The target is carbonic anhydrase, with this sequence: MQPLIDNARMFGQRPEEFAHLAKGQSPEVLFITCADSRVVPALITGARPGELFELRTAGNVVPPYASTTPTGEAATIEYAVQVLGVQHIVVCGHSHCGAVGAVVRHDDLSAVPAVRDWLAHACEEPKCSDPTDPAVAEAVQHHVLTQLLRLRSYPCIEKRLEAGELQLHGWYYEIHTGIVREHRAQSDTFETL

The starting design is a 63-residue minibinder: MRFRHMNLAELERLARRIFRRTGGRKRDELAEAAAEHRQGMSSNDHQDLVIILRILHRRAARQ

In silico complex, binder last:
Amino acid sequence: MQPLIDNARMFGQRPEEFAHLAKGQSPEVLFITCADSRVVPALITGARPGELFELRTAGNVVPPYASTTPTGEAATIEYAVQVLGVQHIVVCGHSHCGAVGAVVRHDDLSAVPAVRDWLAHACEEPKCSDPTDPAVAEAVQHHVLTQLLRLRSYPCIEKRLEAGELQLHGWYYEIHTGIVREHRAQSDTFETL
Amino acid sequence: MRFRHMNLAELERLARRIFRRTGGRKRDELAEAAAEHRQGMSSNDHQDLVIILRILHRRAARQ
């Protein structure tokens, strides 16, 4: 814990770099990815403070929209789209995903009922044609695509997409190489950026 | 553990909505529409059709 504290103490000692942030934020991108400690959106993208609006969840799951008892995740997505007016949403999965791996292996999640119930929001069971693949790449890539489709359940997203004001992107990040791939509808493959 | 699947009616409704926006006929084959990025189809509409087709193919392969 101490190294994190030491860096946090030094971070704020350059106040001139932060003063403009008090004027507000206008990010163009909502970045939805896993909470995995090996995934750092600002490092992957070079984004500075104010450039990404982030949502981080176990397994980069997008919950269905529910106006009566919304999740914090659904509220975060709606706020990004309706209040901040983001022009892009990225759903970024990653290689060696613990959450997708647990689903593919049919791990017993009875000891973690909140995780189990959260992962039930996935629209489709991940395909794994090679169960020995530690990257779980095929399953993760398919999962990204099903979460993109789940975003259509949000009224604010559907409206903005129909108006041509929003674009959705599926990304796959390889934690062991640093390579980012993007889904290309034309080929139905994840291609290096 | 069990995933919640989008039912066939939900998938068909999305595909038909895209066909209406892009001038496609109601009876257009989903596979043809997904393989051909039609004039006037947005990138996200095309992506949705490809994803829907992918899901339907995976369901068919499990039977």

Every structure and outcome here reflects a computer's prediction about the interface, and none comes from an experiment.

Q: The starting design is the first reference, the best design so far, on which each variant is built. Binder F3, in the N-terminal loop, lies against target V103, L119, E124, E125 and P126. What does F3A do?

A: The change is predicted to be tolerated, and the reference stays. A3 only grazes target H121, so the ring's contacts appear to contribute little.

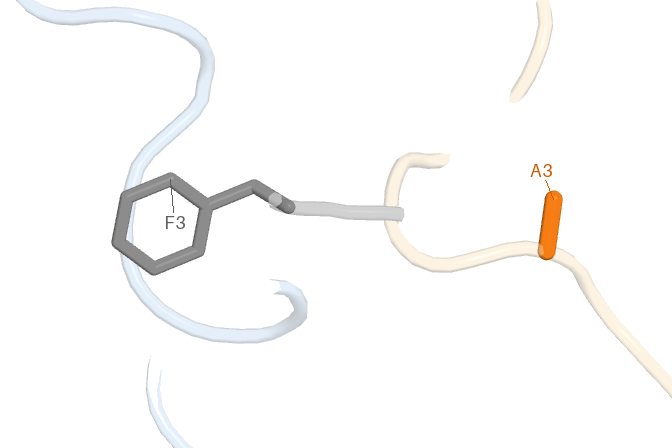
F3A, with the old binder laid onto the new pose and the old side chain gray, the new one orange and target residues blue, though none is near enough to appear here. Throughout, dashed lines are the polar contacts of just the one model drawn; the description keeps to bonds found in a majority of the models.

Q: Binder M1 touches target V103, L109 and L119. Binder R54, in helix 3, rests against target H142 and L145 and forms a salt bridge with D188. How does M1Y with R54Y fare?

A: This variant underperforms badly in silico and has no reliable pose. Losing the salt bridge is a plausible cause, but the effects of the two changes cannot be separated.

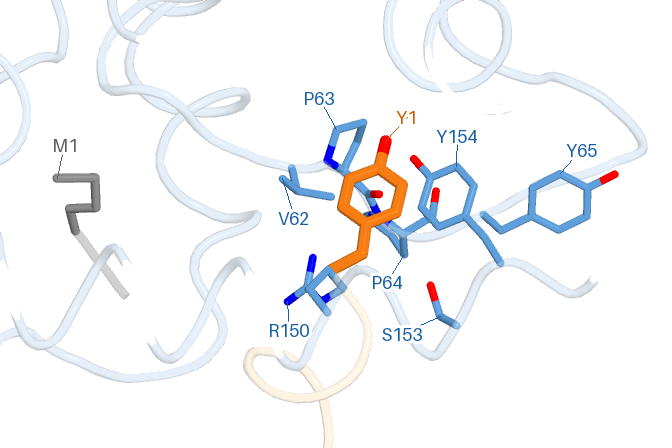
M1Y, with the variant laid onto the earlier pose near target P63, Y65, R150 and Y154.

Q: Binder Q47, in helix 3, hydrogen bonds to target H183. What follows from Q47N?

A: It is expected to hurt, and the binder's placement becomes uncertain. Asparagine holds its amide one carbon closer to the backbone, which may leave a polar group in the interface without a partner.

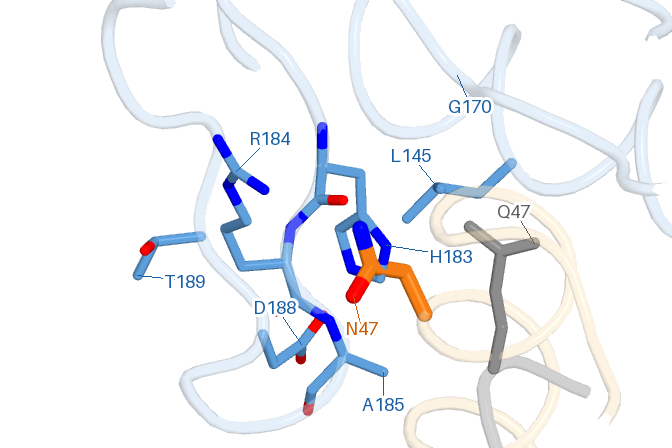
Q47N, with the variant laid onto the earlier pose near target L145, H183 and A185.

Q: What happens with R54Q alone, at the binder arginine that meets target H142, L145 and D188?

A: The variant is predicted to bind far more weakly, with no trustworthy pose. Glutamine is shorter and neutral, so it probably cannot both cover target L145 and pair with D188. A change at this position is enough by itself to do great harm.

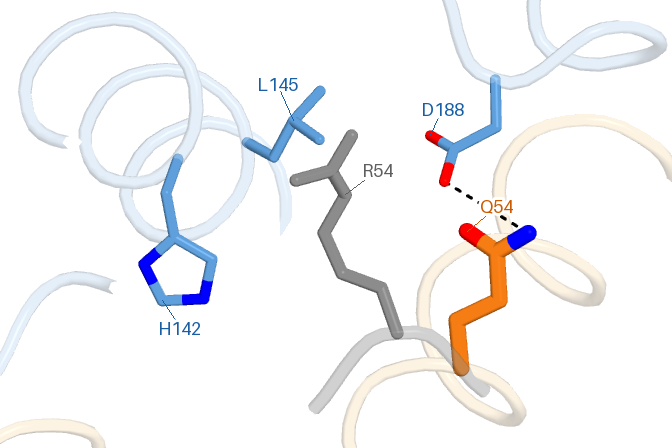
R54Q beside target H142, L145 and D188.

Q: Binder Q47 bonds to target H183, and binder R54 pairs with target D188. How does Q47N combined with R54S compare with the reference?

A: The pair is predicted to be severely damaging, and again no dependable pose emerges. Q47N already hurts alone, and serine lacks arginine's reach and charge, so both may contribute. The starting design remains the reference.

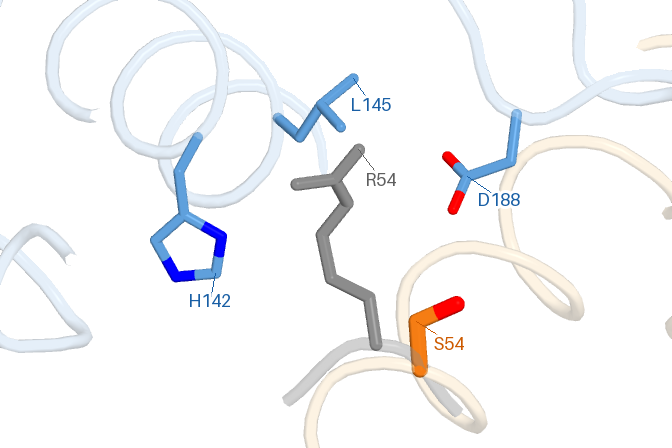
R54S, with the variant laid onto the earlier pose near target H142, L145 and D188.

Q: One turn beyond R54, binder R58 touches target K127 and H142 and hydrogen bonds to the histidine. What is the effect of R58S?

A: It performs about as well as the reference in silico and is not kept. S58 only brushes those two residues. Binder R54 trades contact with target H142 for packing against D188, while binder R4 and R62 reach target H121 and E125, respectively. These adjustments may make up for the loss.

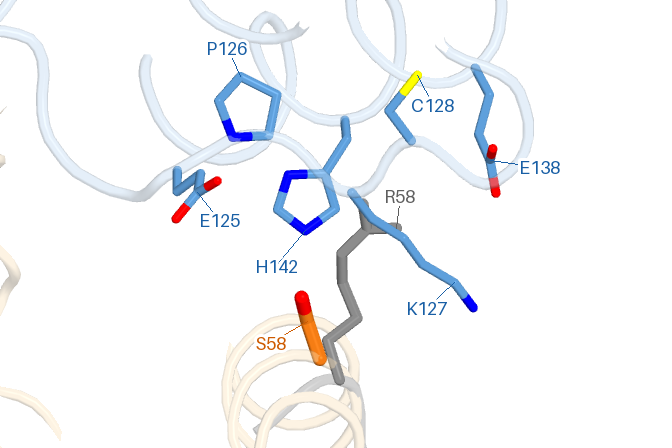
R58S with target K127, C128, E138 and H142.

Q: Binder I52, in helix 3, sits against target L149. What does I52F do?

A: The change is predicted to be strongly advantageous, and this variant becomes the reference. F52 still contacts target L149, but the pose shifts. Binder H5 now hydrogen bonds to target E158 and touches L161 and E162, while binder M6 leaves target L149. The larger ring may suit this hydrophobic patch and seat the binder more favorably.

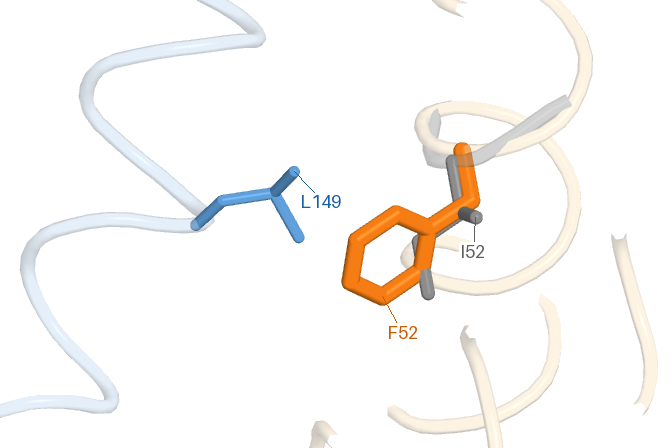
I52F next to target L149.

Q: In helix 3, binder H46 touches target A185, and binder D48 touches target L149 and forms a salt bridge with R152. How does H46Y with D48A fare?

A: It outperforms the reference in silico, and both changes are carried forward. Y46 stays on target A185, and A48 nestles against target R152. Binder N44 gains a hydrogen bond from its backbone to target R152, and binder Q47 gains one to the backbone of target L168. Removing a charge beside a leucine may outweigh the lost salt bridge, though the tyrosine could also be responsible.

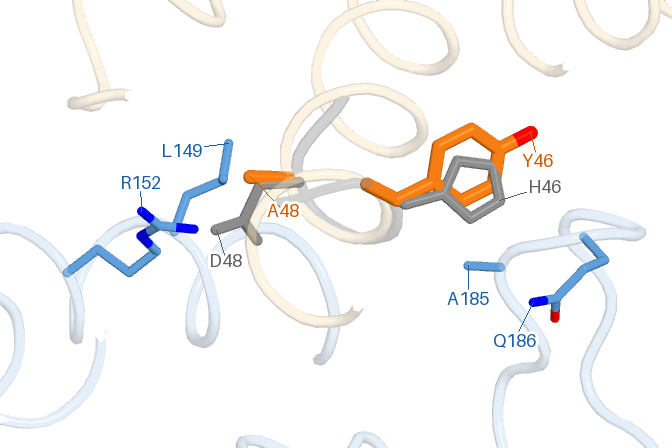
H46Y and D48A with target L149, R152, A185 and Q186.

Q: Binder L8, in helix 1, leans on target R152, and binder I55, in helix 3, skims target H142, T146 and L149. What comes of L8Q with I55P?

A: Much weaker binding is predicted. Q8 keeps its contact with target R152 and adds a hydrogen bond to the L149 backbone, but P55 makes no lasting contact, and binder R58 loses its packing against target H142. Proline lacks the backbone NH that a helix needs, making it the likelier culprit, although it is not tested alone.

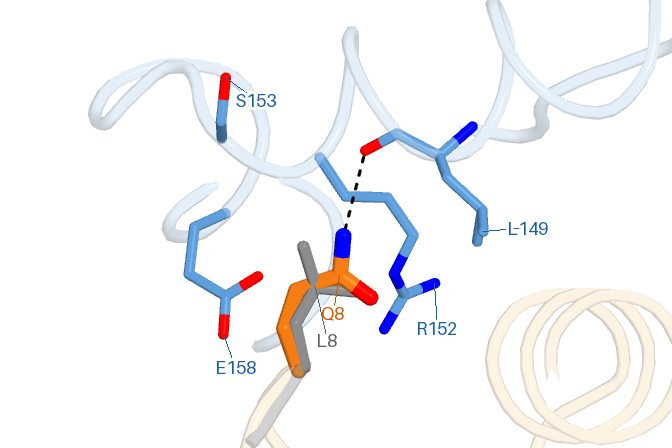
L8Q with target L149, R152, S153 and E158.

Q: Binder I55 lightly touches target H142, T146 and L149. Binder R58 now lies against target C128 and H142 and forms a salt bridge with E138. What about I55M with R58N?

A: The pair is predicted to be tolerated, leaving the reference unchanged. M55 settles against target T146 and L149, while N58 touches target K127 and hydrogen bonds to H142. Binder R54 also adds contacts with target H142 and the D188 backbone. These gains may offset the missing salt bridge.

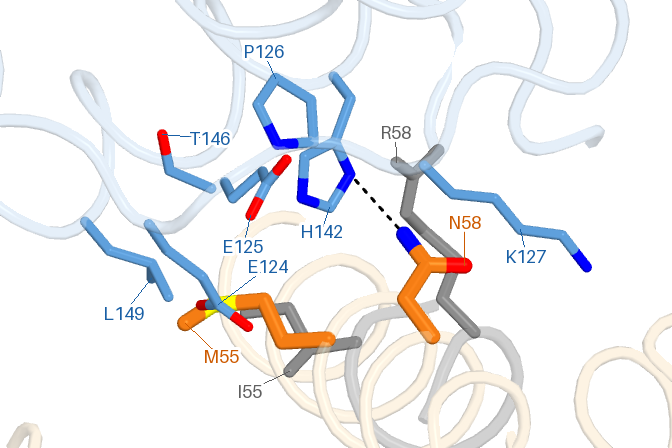
I55M and R58N with target K127, H142, T146 and L149.

Q: Binder I51, in helix 3, meets target L145, L148 and L149, while binder Q63, at the C-terminus, has no regular partner. What do I51L and Q63I do together?

A: They are expected to hurt. L51 touches the same three leucines and I63 stays clear of the target, so the contacts do not explain the loss. Isoleucine's branching may fit this patch better, but an effect of Q63I cannot be excluded.

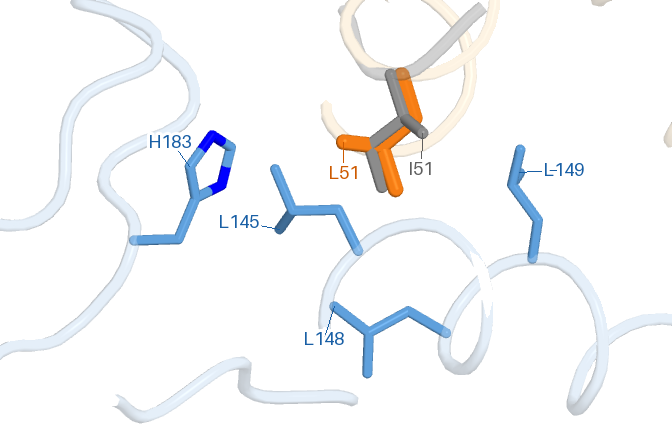
I51L among target L145, L148, L149 and H183.

Q: Binder A35, in helix 2, makes no consistent contact with the target. How does A35R fare?

A: It is expected neither to help nor to hurt, and it is not adopted. R35 just reaches target Q186, probably too glancing a contact to matter.

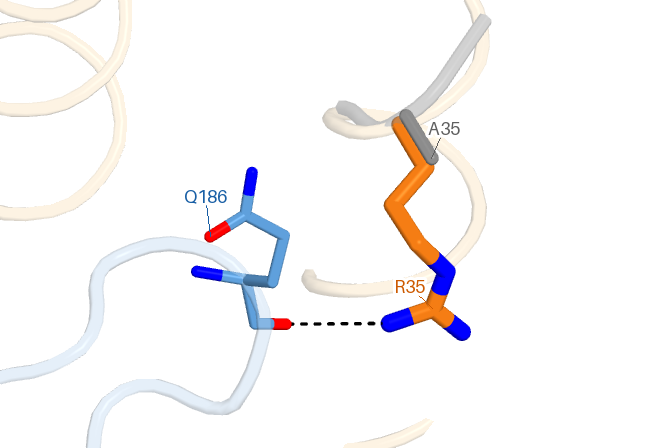
A35R near target Q186.

Q: In the current reference, binder Q47 hydrogen bonds to the backbone of target L168. What is the outcome of Q47L?

A: The variant matches the reference in silico without replacing it. L47 lies against target L168 and binder N44 gains a hydrogen bond to target Q167, while binder A48 loses contact with target R152. Hydrophobic packing seems able to stand in for the hydrogen bond. Asparagine is similar in size but polar, which may explain its poorer result in the starting design.

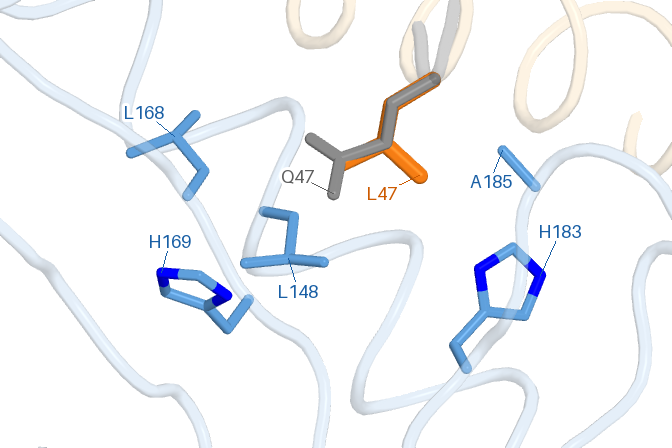
Q47L with target L148, L168, H169 and H183.

Q: Binder V50 rests on target A185 and D188, and binder I51 on target L145, L148 and L149. What happens with V50N and I51L?

A: This variant is predicted to bind more weakly. N50 only grazes valine's partners, and L51 exchanges target L148 for T146. Binder N44 and Q47 lose hydrogen bonds to the backbone of target L166 and L168, respectively, despite some new packing elsewhere. Both variants containing I51L underperform, which casts suspicion on it, but the polar N50 could also loosen the fit.

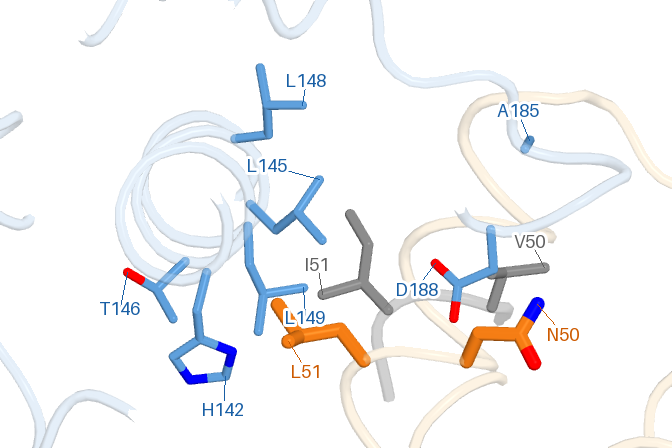
V50N and I51L with target L145, T146, L148, L149, A185 and D188.

Q: Binder E29, in helix 2, has no persistent partner on the target. What does E29Y do?

A: It is expected to help, and the variant becomes the reference. Y29 has no stable target contact either. Instead, binder L30 comes to rest on target S187 and D188, and binder R54 on target H142, while binder R27 gives up a salt bridge with target D188. The benefit looks indirect, perhaps arising from a small adjustment of helix 2.

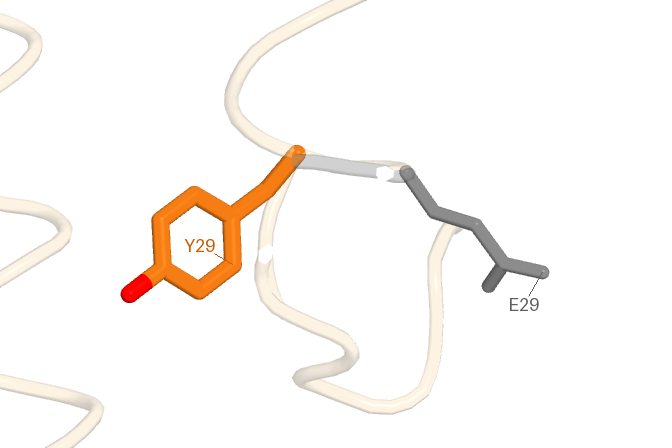
E29Y, with the old binder laid onto the new pose and no target residue close enough to show.

Q: Binder Q47 now both touches target L168 and hydrogen bonds to its backbone. How does Q47M compare?

A: Methionine is predicted to be tolerated, and the reference keeps its glutamine. M47 retains the packing without the hydrogen bond, and binder I51 loses contact with target L148. As with leucine, a nonpolar side chain appears to be an adequate substitute here.

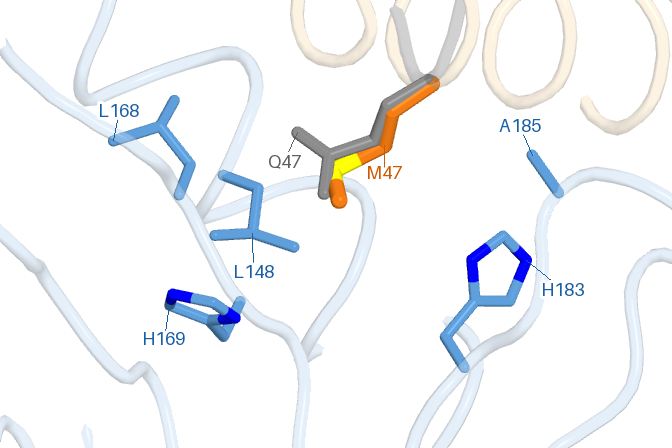
Q47M with target L148, L168, H169 and H183.

Q: Binder R58 touches target C128 and H142, hydrogen bonds to S129 and H142, and pairs with E138. Binder R62, at the end of helix 3, touches target C128 and forms a salt bridge with E125. What follows from R58I with R62N?

A: Predicted binding is about the same, so the reference stands. I58 lies against target K127 and H142, and N62 disengages. The lost polar contacts probably sit at the exposed rim, where competition from water makes them worth little.

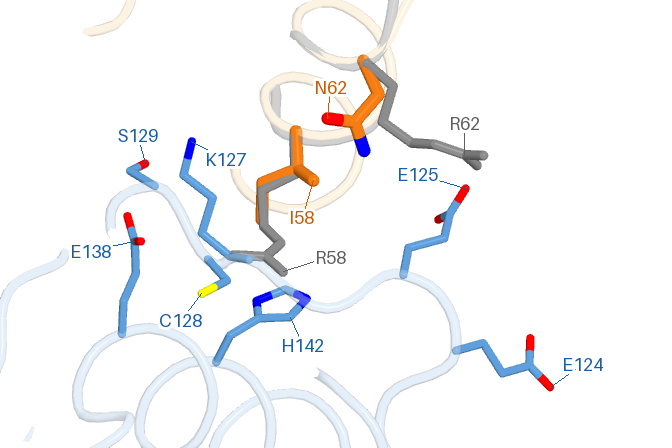
R58I and R62N with target E125, K127, C128, E138 and H142.

Q: What happens when R62E reverses the charge of the binder residue that touches target C128 and pairs with E125?

A: This change is also predicted to be tolerated, and it is not kept. E62 holds no contact with the target. It can probably point into solvent, avoiding repulsion from target E125.

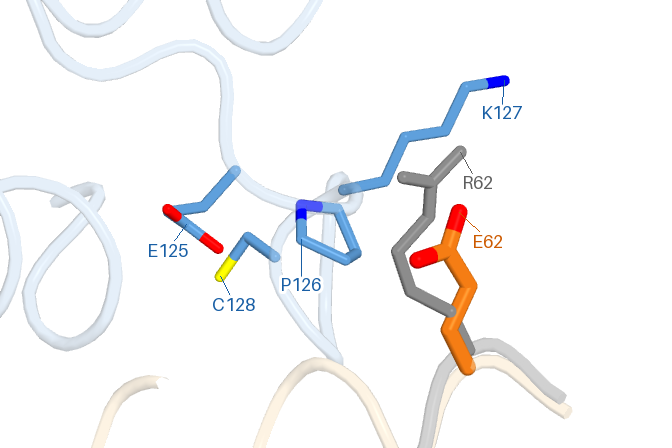
R62E near target E125, P126, K127 and C128.

The best design overall carries E29Y, H46Y, D48A and I52F. It far outperforms the starting design in silico, and its interface is modelled with confidence.

Its sequence is: MRFRHMNLAELERLARRIFRRTGGRKRDYLAEAAAEHRQGMSSNDYQALVIFLRILHRRAARQ

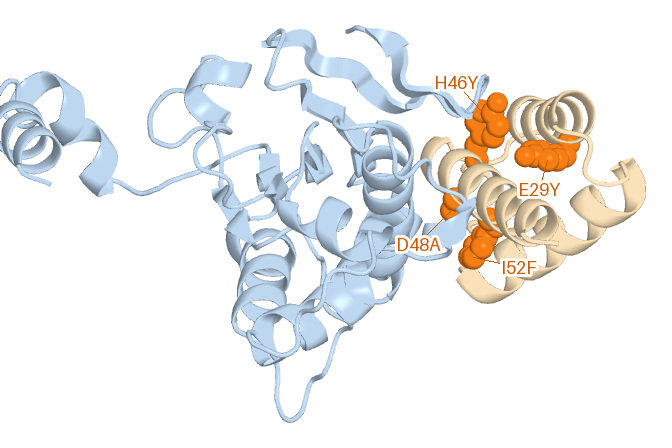
The final complex, with the target pale blue, the binder pale orange and the side chains that differ from the start as orange spheres.

The predictions favor a binder whose helix 3 covers target L145, L148 and L149 with hydrophobic side chains, namely isoleucine at binder position 51 and phenylalanine at 52, flanked by valine at 50. They also favor arginine at binder position 54, which spans target H142 and L145 and pairs with D188. Binder position 47, beside target L168, accepts glutamine, leucine or methionine, and binder N44 anchors that end of the helix to the target's backbone. Tyrosine at binder position 46 and alanine at 48 are favored as a pair, and tyrosine at 29 seems to help indirectly.

The predictions disfavor replacing binder R54 or introducing Q47N. Proline within helix 3, leucine at 51 and asparagine at 50 are also best avoided, although each appears only alongside another change. Binder positions 3, 35, 58 and 62 tolerate the changes tried, even where a salt bridge is lost.